# Fitting an antibody to a bacterial cupin

How does a binder cover exposed aromatic rings when charged side chains lie all around them? Burying a ring is generally favourable, but taking water from a charge is costly unless a polar partner replaces it. This site on a bacterial Cupin 2 conserved barrel domain protein poses that problem to an antibody Fv.

Target sequence: MGKVSGVDMKSDPYAKYVIKTDIKFKPLEKITADRIIHDCPHDWFNQTLCKLNNSVVRLGIFKGEFHFHKHDNEDEFFFVLDGTFFVDYENKTIELKRHQGIVVPKGVVHRTRATKKAVVLMVELDSVTATGD

Starting heavy and light chains: VH: QVQLKESGPGLVAPSQSLSITCTVSGFSLTYATIHWVRQPPGKGLEWLGVIYFMDVKGYNSALMSRLSINRDNSKSQVFLKLNSLQTDDTAIYYCARQVAGPGSQFDYWGQGTLVTVSA VL: DIQMTQSPASLSASVGETVTITCRASENVSDVLAWYQHKQGKSPQLLVYNADELAEGVPSRFSGSGSGTQFSLKINSLQPEDFGSYYCQHRYTLPWTFGGGTKLEIK

The predicted pose of the binder on its target:
């Protein structure tokens, strides 16, 4: 028996990303990232930490490459806590090291990547679809 | 079972246009990233361009005025077009898949197709 | 565009020797550098990515090192199958340029 009959094994282009949108820390709860960073077994991991007004603050732990995408209605803030993170848009590459960041405006087609583990803080509206529009 | 195969015209006259088709199998082209590379006789490898997911494209800056890359996902095909051919466009042309992983490397290449530009 | 200067252009060595090939980038490419082996009549084959990570199935006698603008590929204990050409390629930003290549010939 080769493939299992009756199972639709459609390729999920986003299966390599682990994206957790549950809000991990309540208001007035201390936000602590060290255990999340230490325990992460995934190459591309993104976790919502908390909600702030209509925005979410997220922790990214990245090694590899996200696909080119855009967000029609949401800016994305990236701030590097550790490692080196790259943002590509058009024919440009922006290299971000520890304590550097960038805002990618809505409508800008871009992709993000890291060759070694990078830890990145992100802020974006809670309406965002993480894999893009 | 991942495979890529280039199909091209073999011999083309100068000033004409070159069209090469990369036919893929064993994976869905829809979310894939495909690069083109060539090697002129007796010379090194030259990166030509890329087509990403969402049809984001990048081209070798020396060639970008003459070069276009397109795809048809339903036919599992990627197309390279190079206009205004010169004899130094003679080369073996390859397509290659970029894996979406930690290294973003070219994990599979076609066998290459020789194109000769000669009067 | 970032230019990759590879040296030596050709190299002769005996089976069992250790050889080193170098690659210099005209601008910083961080560690976003790959090495390929290319034998005549075949497709290029990835050896090393991210400067120092071995591709799947590549023998441990191959190793890469470097960052920024200076990179090396080392082949310990050369084998007959190592004959061919070697190319570095940065993947830092488009265009992804290759080095000029090193032709490795067995004495």
């Amino acid at each position: 028996m080769g493939k299992v009959s009756g199972v639709d094994m459609k390729s999920d282009p986003y299966a390599k990303y682990v994206i957790k949108t549950d809000i991990k820390f309540k208001p007035l709860e201390k936000i602590t990232a060290d255990r999340i960073i230490h325990d992460c077994p995934h190459d591309w991991f993104n976790q919502t930490l908390c909600k702030l007004n209509n925005s979410v603050v997220r922790l990214g732990i990245f090694k590899g490459e996200f696909h080119f995408h855009k967000h029609d209605n949401e800016d994305e803030f990236f701030f590097v806590l550790d490692g080196t993170f790259f943002v590509d848009y058009e024919n440009k590459t922006i290299e971000l090291k520890r304590h550097q960041g960038i805002v990618v405006p809505k409508g800008v087609v871009h992709r993000t990547r890291a060759t070694k583990k990078a830890v990145v803080l992100m802020v974006e509206l809670d309406s965002v679809t993480a894999t893009g529009d | 079972q991942v495979q890529l195969k280039e199909s091209g015209p073999g011999l083309v006259a100068p000033s004409q246009s070159l069209s090469i088709t990369c036919t893929v199998s064993g994976f869905s082209l829809t979310y894939a990233t495909i690069h083109w590379v060539r090697q002129p006789p007796g010379k090194g490898l030259e990166w030509l361009g890329v087509i990403y997911f969402m049809d984001v494209k990048g081209y070798n800056s020396a060639l970008m005025s003459r070069l276009s890359i397109n795809r048809d996902n339903s036919k599992s095909q990627v197309f390279l077009k190079l206009n205004s051919l010169q004899t130094d466009d003679t080369a073996i042309y390859y397509c290659a898949r970029q894996v979406a992983g930690p290294g973003s490397q070219f994990d599979y290449w076609g066998q290459g197709t020789l194109v000769t530009v000669s009067a | 565009d970032i230019q990759m200067t590879q040296s030596p252009a050709s190299l002769s060595a005996s089976v069992g020797e250790t050889v080193t090939i170098t690659c210099r980038a005209s601008e910083n490419v961080s560690d976003v550098l790959a090495w390929y082996q290319h034998k005549q009549g075949k497709s290029p084959q990835l050896l090393v990515y991210n400067a120092d990570e071995l591709a799947e199935g590549v023998p441990s006698r191959f190793s890469g090192s470097g960052s920024g603008t200076q990179f090396s590929l080392k082949i310990n204990s050369l084998q007959p199958e190592d004959f061919g050409s070697y190319y570095c390629q940065h993947r830092y930003t488009l265009p992804w340029t290759f080095g000029g290549g090193t032709k490795l010939e067995i004495k």

Every structure and binding effect described here is predicted by computation, not measured. Residues are numbered sequentially along each chain, not by an antibody convention. Each step mutates the parent sequence, meaning the best design so far.

## The aromatic patches and their polar rims

Step 1. How do heavy-chain F53H and light-chain S30Y affect the thermodynamic favourability of binding?

Prediction: It goes down sharply. In the parent sequence, heavy-chain Phe53 rests on target His67, and light-chain Ser30 on target Phe86. The variant cannot be placed reliably. Histidine may be too polar or tyrosine too bulky, but their effects cannot be separated.

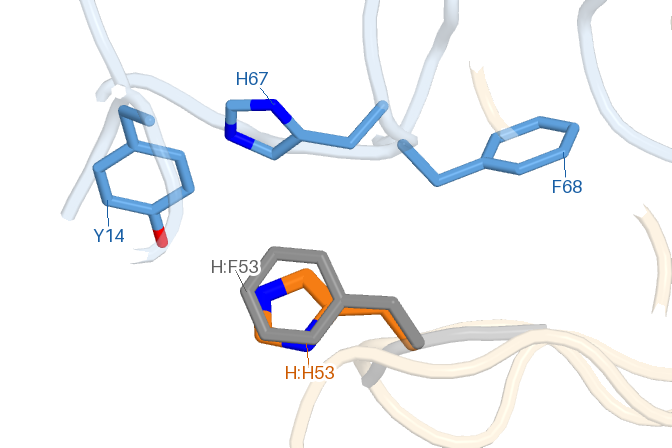
Heavy-chain F53H beside target Tyr14, His67 and Phe68, with the old side chain gray, the new one orange and target residues blue. These views use one predicted model apiece and draw its polar contacts as dashes; a bond that most other predictions lack is treated as absent in the text.

Step 2. Is light-chain V32E with T93Y an upgrade?

Prediction: No, a large downgrade, with no dependable model of the complex. Light-chain Val32 originally touches target Phe86 and Thr115, while light-chain Thr93 hydrogen-bonds to the target's own Thr93. Burying glutamate against a ring is plausibly costly, and tyrosine may not fit where threonine does.

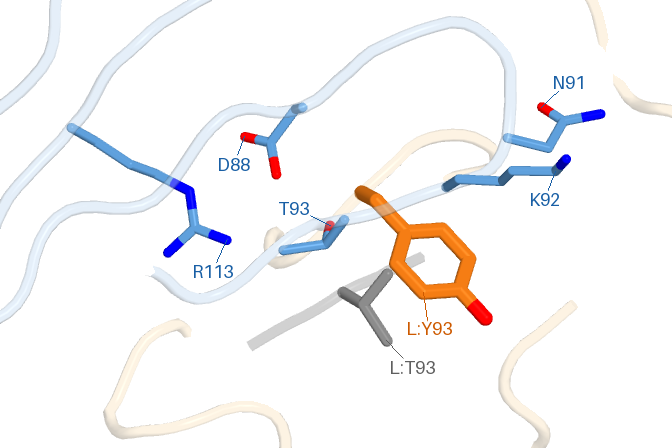
Light-chain T93Y with target Asp88, Asn91, Lys92, Thr93 and Arg113.

Step 3. May I ask whether heavy-chain Y52H with light-chain S30T is good or bad news for binding?

Prediction: It is very bad news. Heavy-chain Tyr52 lies against target Phe68 and hydrogen-bonds to target Arg111, a double role that the shorter histidine may not fill. Threonine could also crowd target Phe86. The variant's position is too uncertain to check either idea.

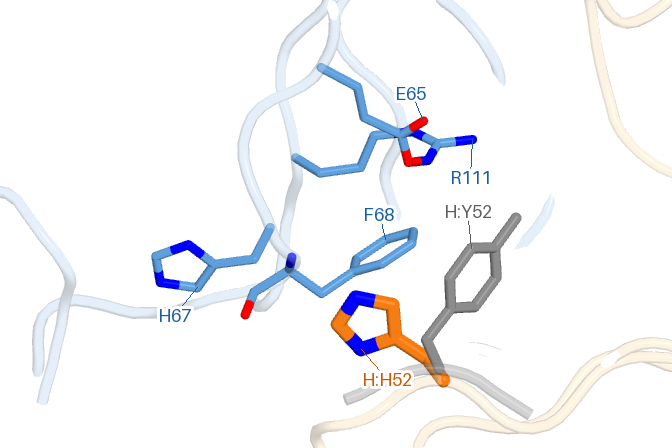
Heavy-chain Y52H, laid onto the earlier design's pose, with target Glu65, His67, Phe68 and Arg111.

Step 4. What happens to the favourability of binding with heavy-chain Q98E and light-chain T93V?

Prediction: It falls steeply, and no trustworthy arrangement emerges. Heavy-chain Gln98 hydrogen-bonds to target Glu65, which a glutamate would probably repel. Valine lacks the hydroxyl that light-chain Thr93 offers to target Thr93. The starting design remains the parent sequence.

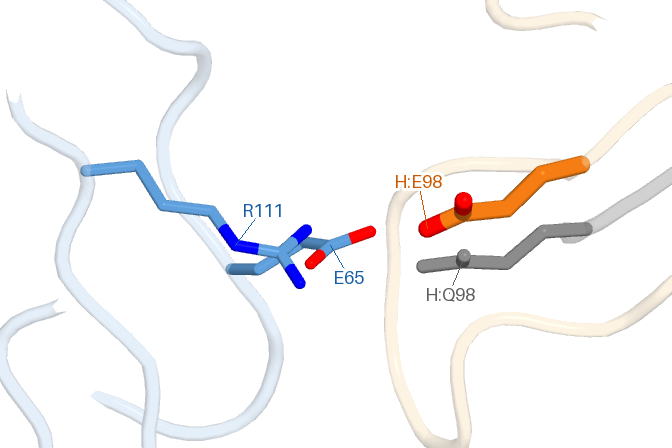
Heavy-chain Q98E with target Glu65 and Arg111.

## From the heavy-chain loops to CDR-L3

Step 5. Is heavy-chain G26R with S28P an upgrade?

Prediction: Yes, an upgrade, and both mutations carry forward. Neither original residue touches the target consistently. Now heavy-chain Arg26 makes a backbone-to-backbone hydrogen bond with target Asp8, and heavy-chain Pro28 meets target Met9. Heavy-chain Tyr31 also gains contact with target Tyr14. Proline may steady the loop, whereas the new bond does not itself require an arginine side chain.

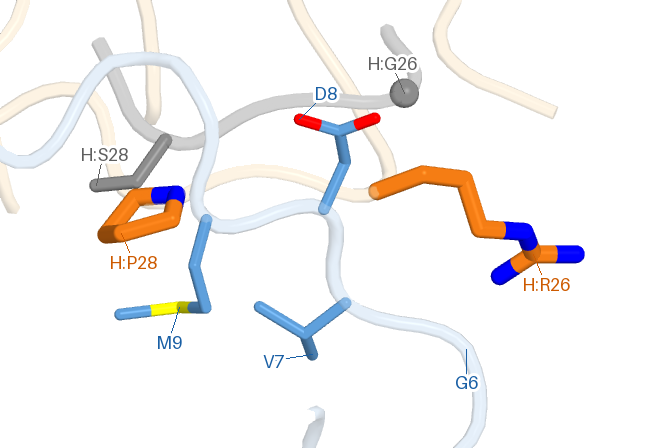
Heavy-chain S28P and G26R with target Gly6, Val7, Asp8 and Met9.

Step 6. Is heavy-chain Y52L with light-chain Y92F good or bad news for binding?

Prediction: It is very bad news, and the variant has no reliable placement. Leucine removes the ring and hydroxyl beside target Phe68 and Arg111. Light-chain Tyr92 covers target Phe86 and hydrogen-bonds to target Glu95, and phenylalanine cannot supply that bond. Either loss could matter.

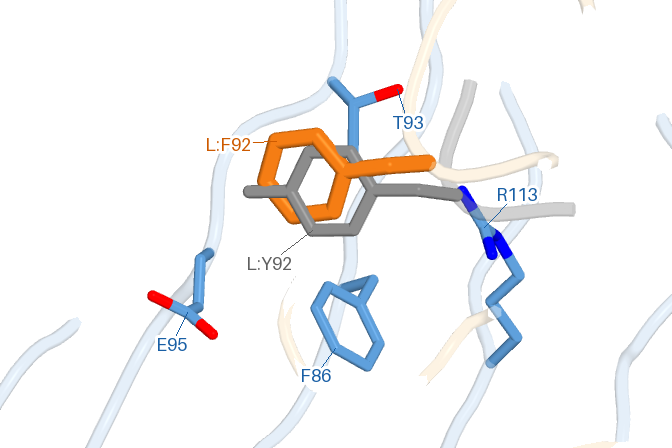
Light-chain Y92F with target Phe86, Thr93, Glu95 and Arg113.

Step 7. How does the favourability of binding respond to light-chain L94Y and W96Y?

Prediction: It rises greatly, and both mutations join the parent sequence. Light-chain Leu94 has no steady partner, whereas its replacement rests on target Asn91. Light-chain Trp96 only grazes target Arg111, whereas tyrosine hydrogen-bonds to it. Light-chain Arg91 also gains a salt bridge with target Glu65. Rings with polar tips appear to suit this polar patch, though the credit belongs to the pair.

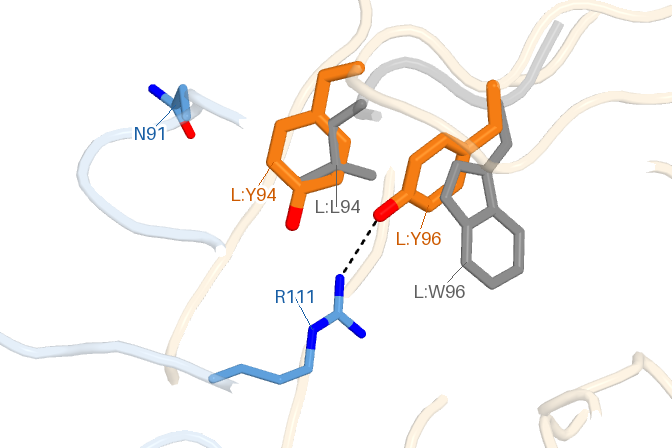
Light-chain L94Y and W96Y with target Asn91 and Arg111.

## CDR-H2 and the light-chain contacts around target Phe86

Step 8. Is heavy-chain Y52L with F53Y an upgrade?

Prediction: No, a severe downgrade. Leucine keeps the contact with target Phe68 but loses target Arg111. The binder shifts, and the ring at heavy-chain position 53 leaves target Tyr14 and His67 for target His69, Lys70 and Val109. Heavy-chain Tyr31 and Val56 lose their previous contacts with target Asp12, Pro13 and Phe68. The new packing apparently fails to compensate.

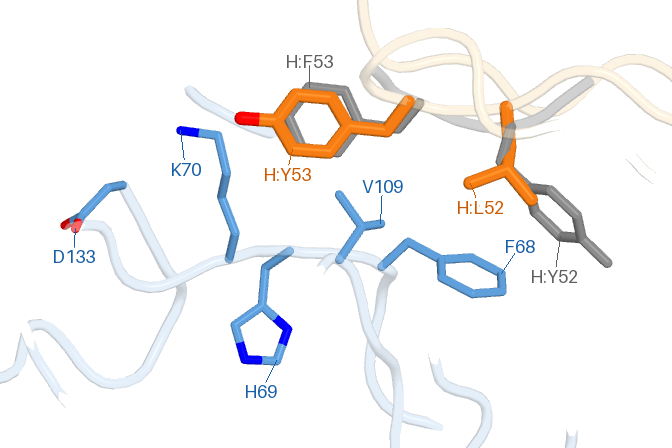
Heavy-chain F53Y and Y52L, with the old binder laid onto the new pose, near target Phe68, His69, Lys70, Val109 and Asp133.

Step 9. May I ask what news light-chain D31H and V32N bring for binding?

Prediction: Very bad news. Light-chain Asp31 forms a salt bridge with target Lys116 and a hydrogen bond with target Thr115, while histidine merely leans on the lysine. Asparagine trades valine's packing on target Phe86 and Thr115 for a hydrogen bond to target Arg113. Light-chain Asn28 also loses its bond to target Glu95. The new polar contact probably cannot repay the lost charge pairing and nonpolar cover.

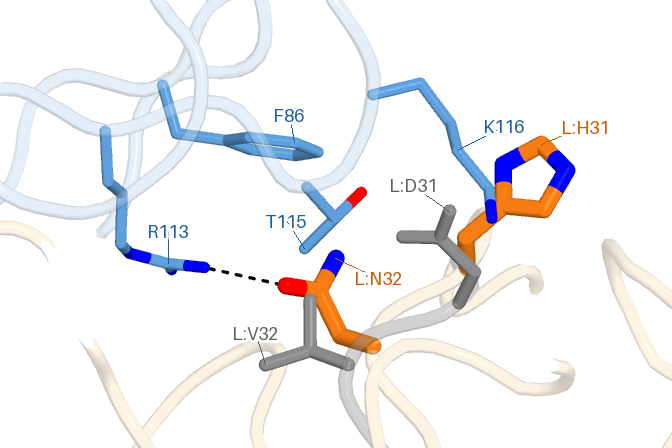
Light-chain V32N and D31H with target Phe86, Arg113, Thr115 and Lys116.

Step 10. How is the favourability of binding affected by heavy-chain K57Y and light-chain Y92M?

Prediction: It goes down. Methionine preserves the packing and backbone bonds of light-chain Tyr92, but not its hydrogen bond to target Glu95. The bond between light-chain Thr93 and target Thr93 disappears too. Heavy-chain position 57, previously without a steady partner, only brushes target Asn91, which seems little compensation.

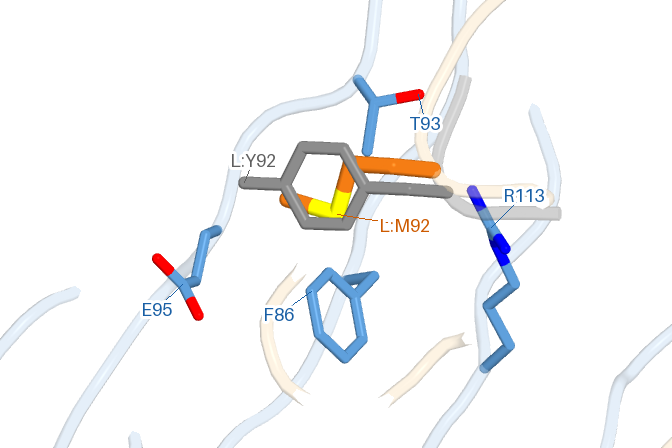
Light-chain Y92M with target Phe86, Thr93, Glu95 and Arg113.

Step 11. Is heavy-chain F53V with light-chain Y92H an upgrade?

Prediction: No, a downgrade. Histidine still hydrogen-bonds to target Glu95 but no longer packs against it, and light-chain Thr93 again loses its bond. Valine touches target Phe68 instead of target Tyr14 and His67. Keeping the bond to target Glu95 is therefore not enough here, perhaps because the smaller side chains fit less closely.

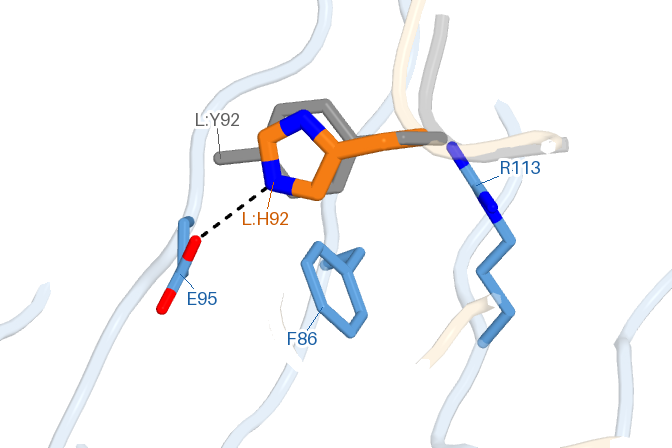
Light-chain Y92H with target Phe86, Glu95 and Arg113.

## The surface around target His67 and Phe68

Step 12. Is heavy-chain M54R with light-chain T93E good or bad news for binding?

Prediction: Neither, so the parent sequence stays. Heavy-chain Met54 only skims target Phe68 and Asp133, while arginine hydrogen-bonds to the latter's backbone. Glutamate replaces threonine's bond to target Thr93 with packing and a bond to that residue's backbone. Light-chain Glu53 loses packing on target Lys116, so gains and losses may roughly cancel.

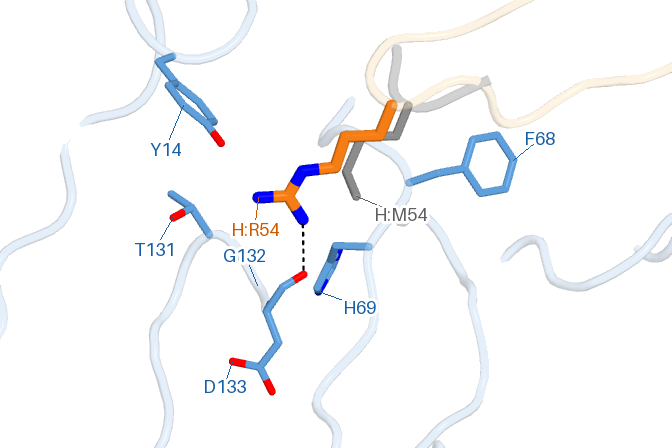
Heavy-chain M54R with target Tyr14, Phe68, His69, Thr131, Gly132 and Asp133.

Step 13. What do heavy-chain F53K and light-chain Y96S do to the favourability of binding?

Prediction: It drops. Lysine retains phenylalanine's contact with target His67 but not target Tyr14. Serine loses the bond to target Arg111, presumably because its hydroxyl cannot reach. The binder also moves, and light-chain Tyr92 loses its backbone bond to target Thr93.

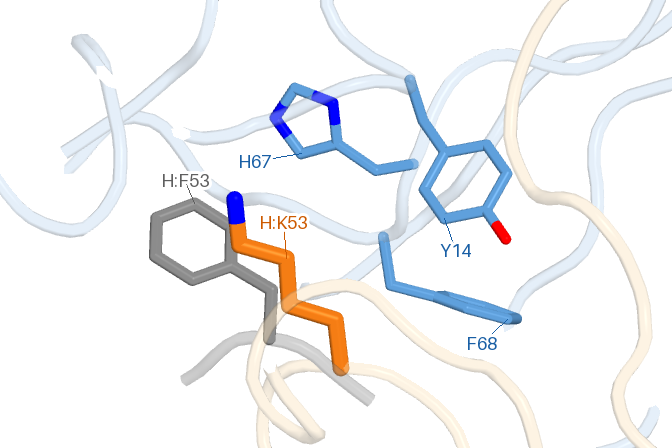
Heavy-chain F53K with target Tyr14, His67 and Phe68.

Step 14. Is heavy-chain R26G with M54P an upgrade?

Prediction: Yes, an upgrade, and both mutations are kept. Heavy-chain Arg26 has by now no steady target contact, and neither does the restored glycine. Proline sits against target Phe68, which methionine hardly reaches. The binder shifts, giving heavy-chain Gly101 a backbone-to-backbone bond with target Glu65 and bringing heavy-chain Pro102 against target Lys16. These gains may outweigh the losses, which include the salt bridge from light-chain Arg91 to target Glu65.

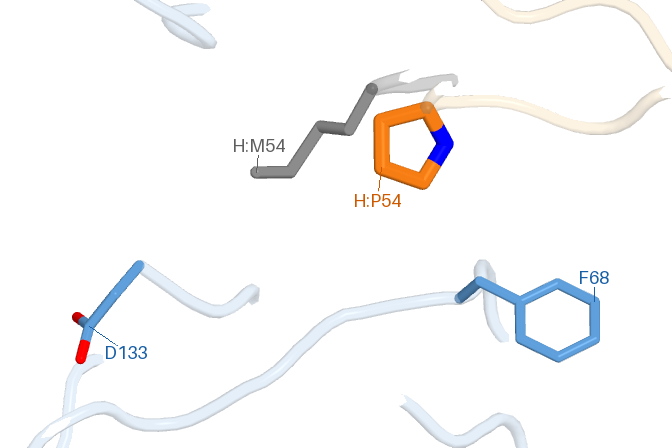
Heavy-chain M54P with target Phe68 and Asp133.

## The whole interface

The best design comes from step 14 and carries heavy-chain S28P and M54P with light-chain L94Y and W96Y. It is predicted to be far better than the start, and its interface is modelled with confidence.

Its sequence: VH: QVQLKESGPGLVAPSQSLSITCTVSGFPLTYATIHWVRQPPGKGLEWLGVIYFPDVKGYNSALMSRLSINRDNSKSQVFLKLNSLQTDDTAIYYCARQVAGPGSQFDYWGQGTLVTVSA VL: DIQMTQSPASLSASVGETVTITCRASENVSDVLAWYQHKQGKSPQLLVYNADELAEGVPSRFSGSGSGTQFSLKINSLQPEDFGSYYCQHRYTYPYTFGGGTKLEIK

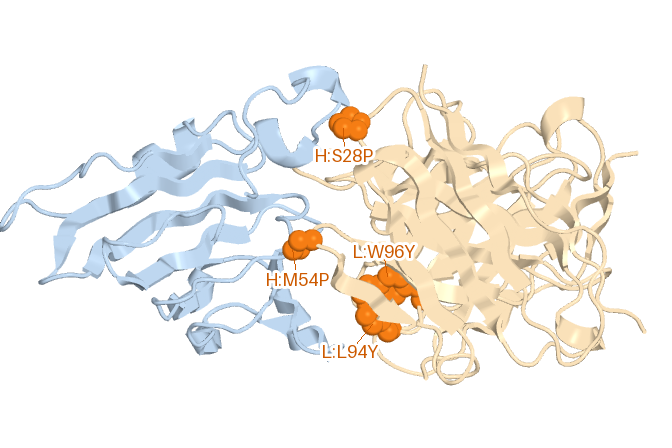
The final complex, with the target pale blue, the binder pale orange and side chains that differ from the start as orange spheres.

On the heavy chain, the predictions favour Tyr52 spanning target Phe68 and Arg111, Phe53 against target His67, and compact, nonpolar Pro54 and Val56 on target Phe68. Heavy-chain Pro28 ends up against target Ser11, while the CDR-H3 backbone pairs with that of target Lys63 and Glu65.

On the light chain, they favour small Ser30 and nonpolar Val32 beside target Phe86, acidic residues at 31, 52 and 53 around target Lys116, and tyrosines at 92, 94 and 96 reaching target Glu95, Asn91 and Arg111, respectively.

Because the mutations come in pairs, individual preferences remain inferences. With that caution, the predictions argue against replacing heavy-chain Tyr52 or Phe53 or light-chain Tyr92, shortening light-chain Tyr96, making light-chain position 32 polar, or pointing an acid at target Glu65.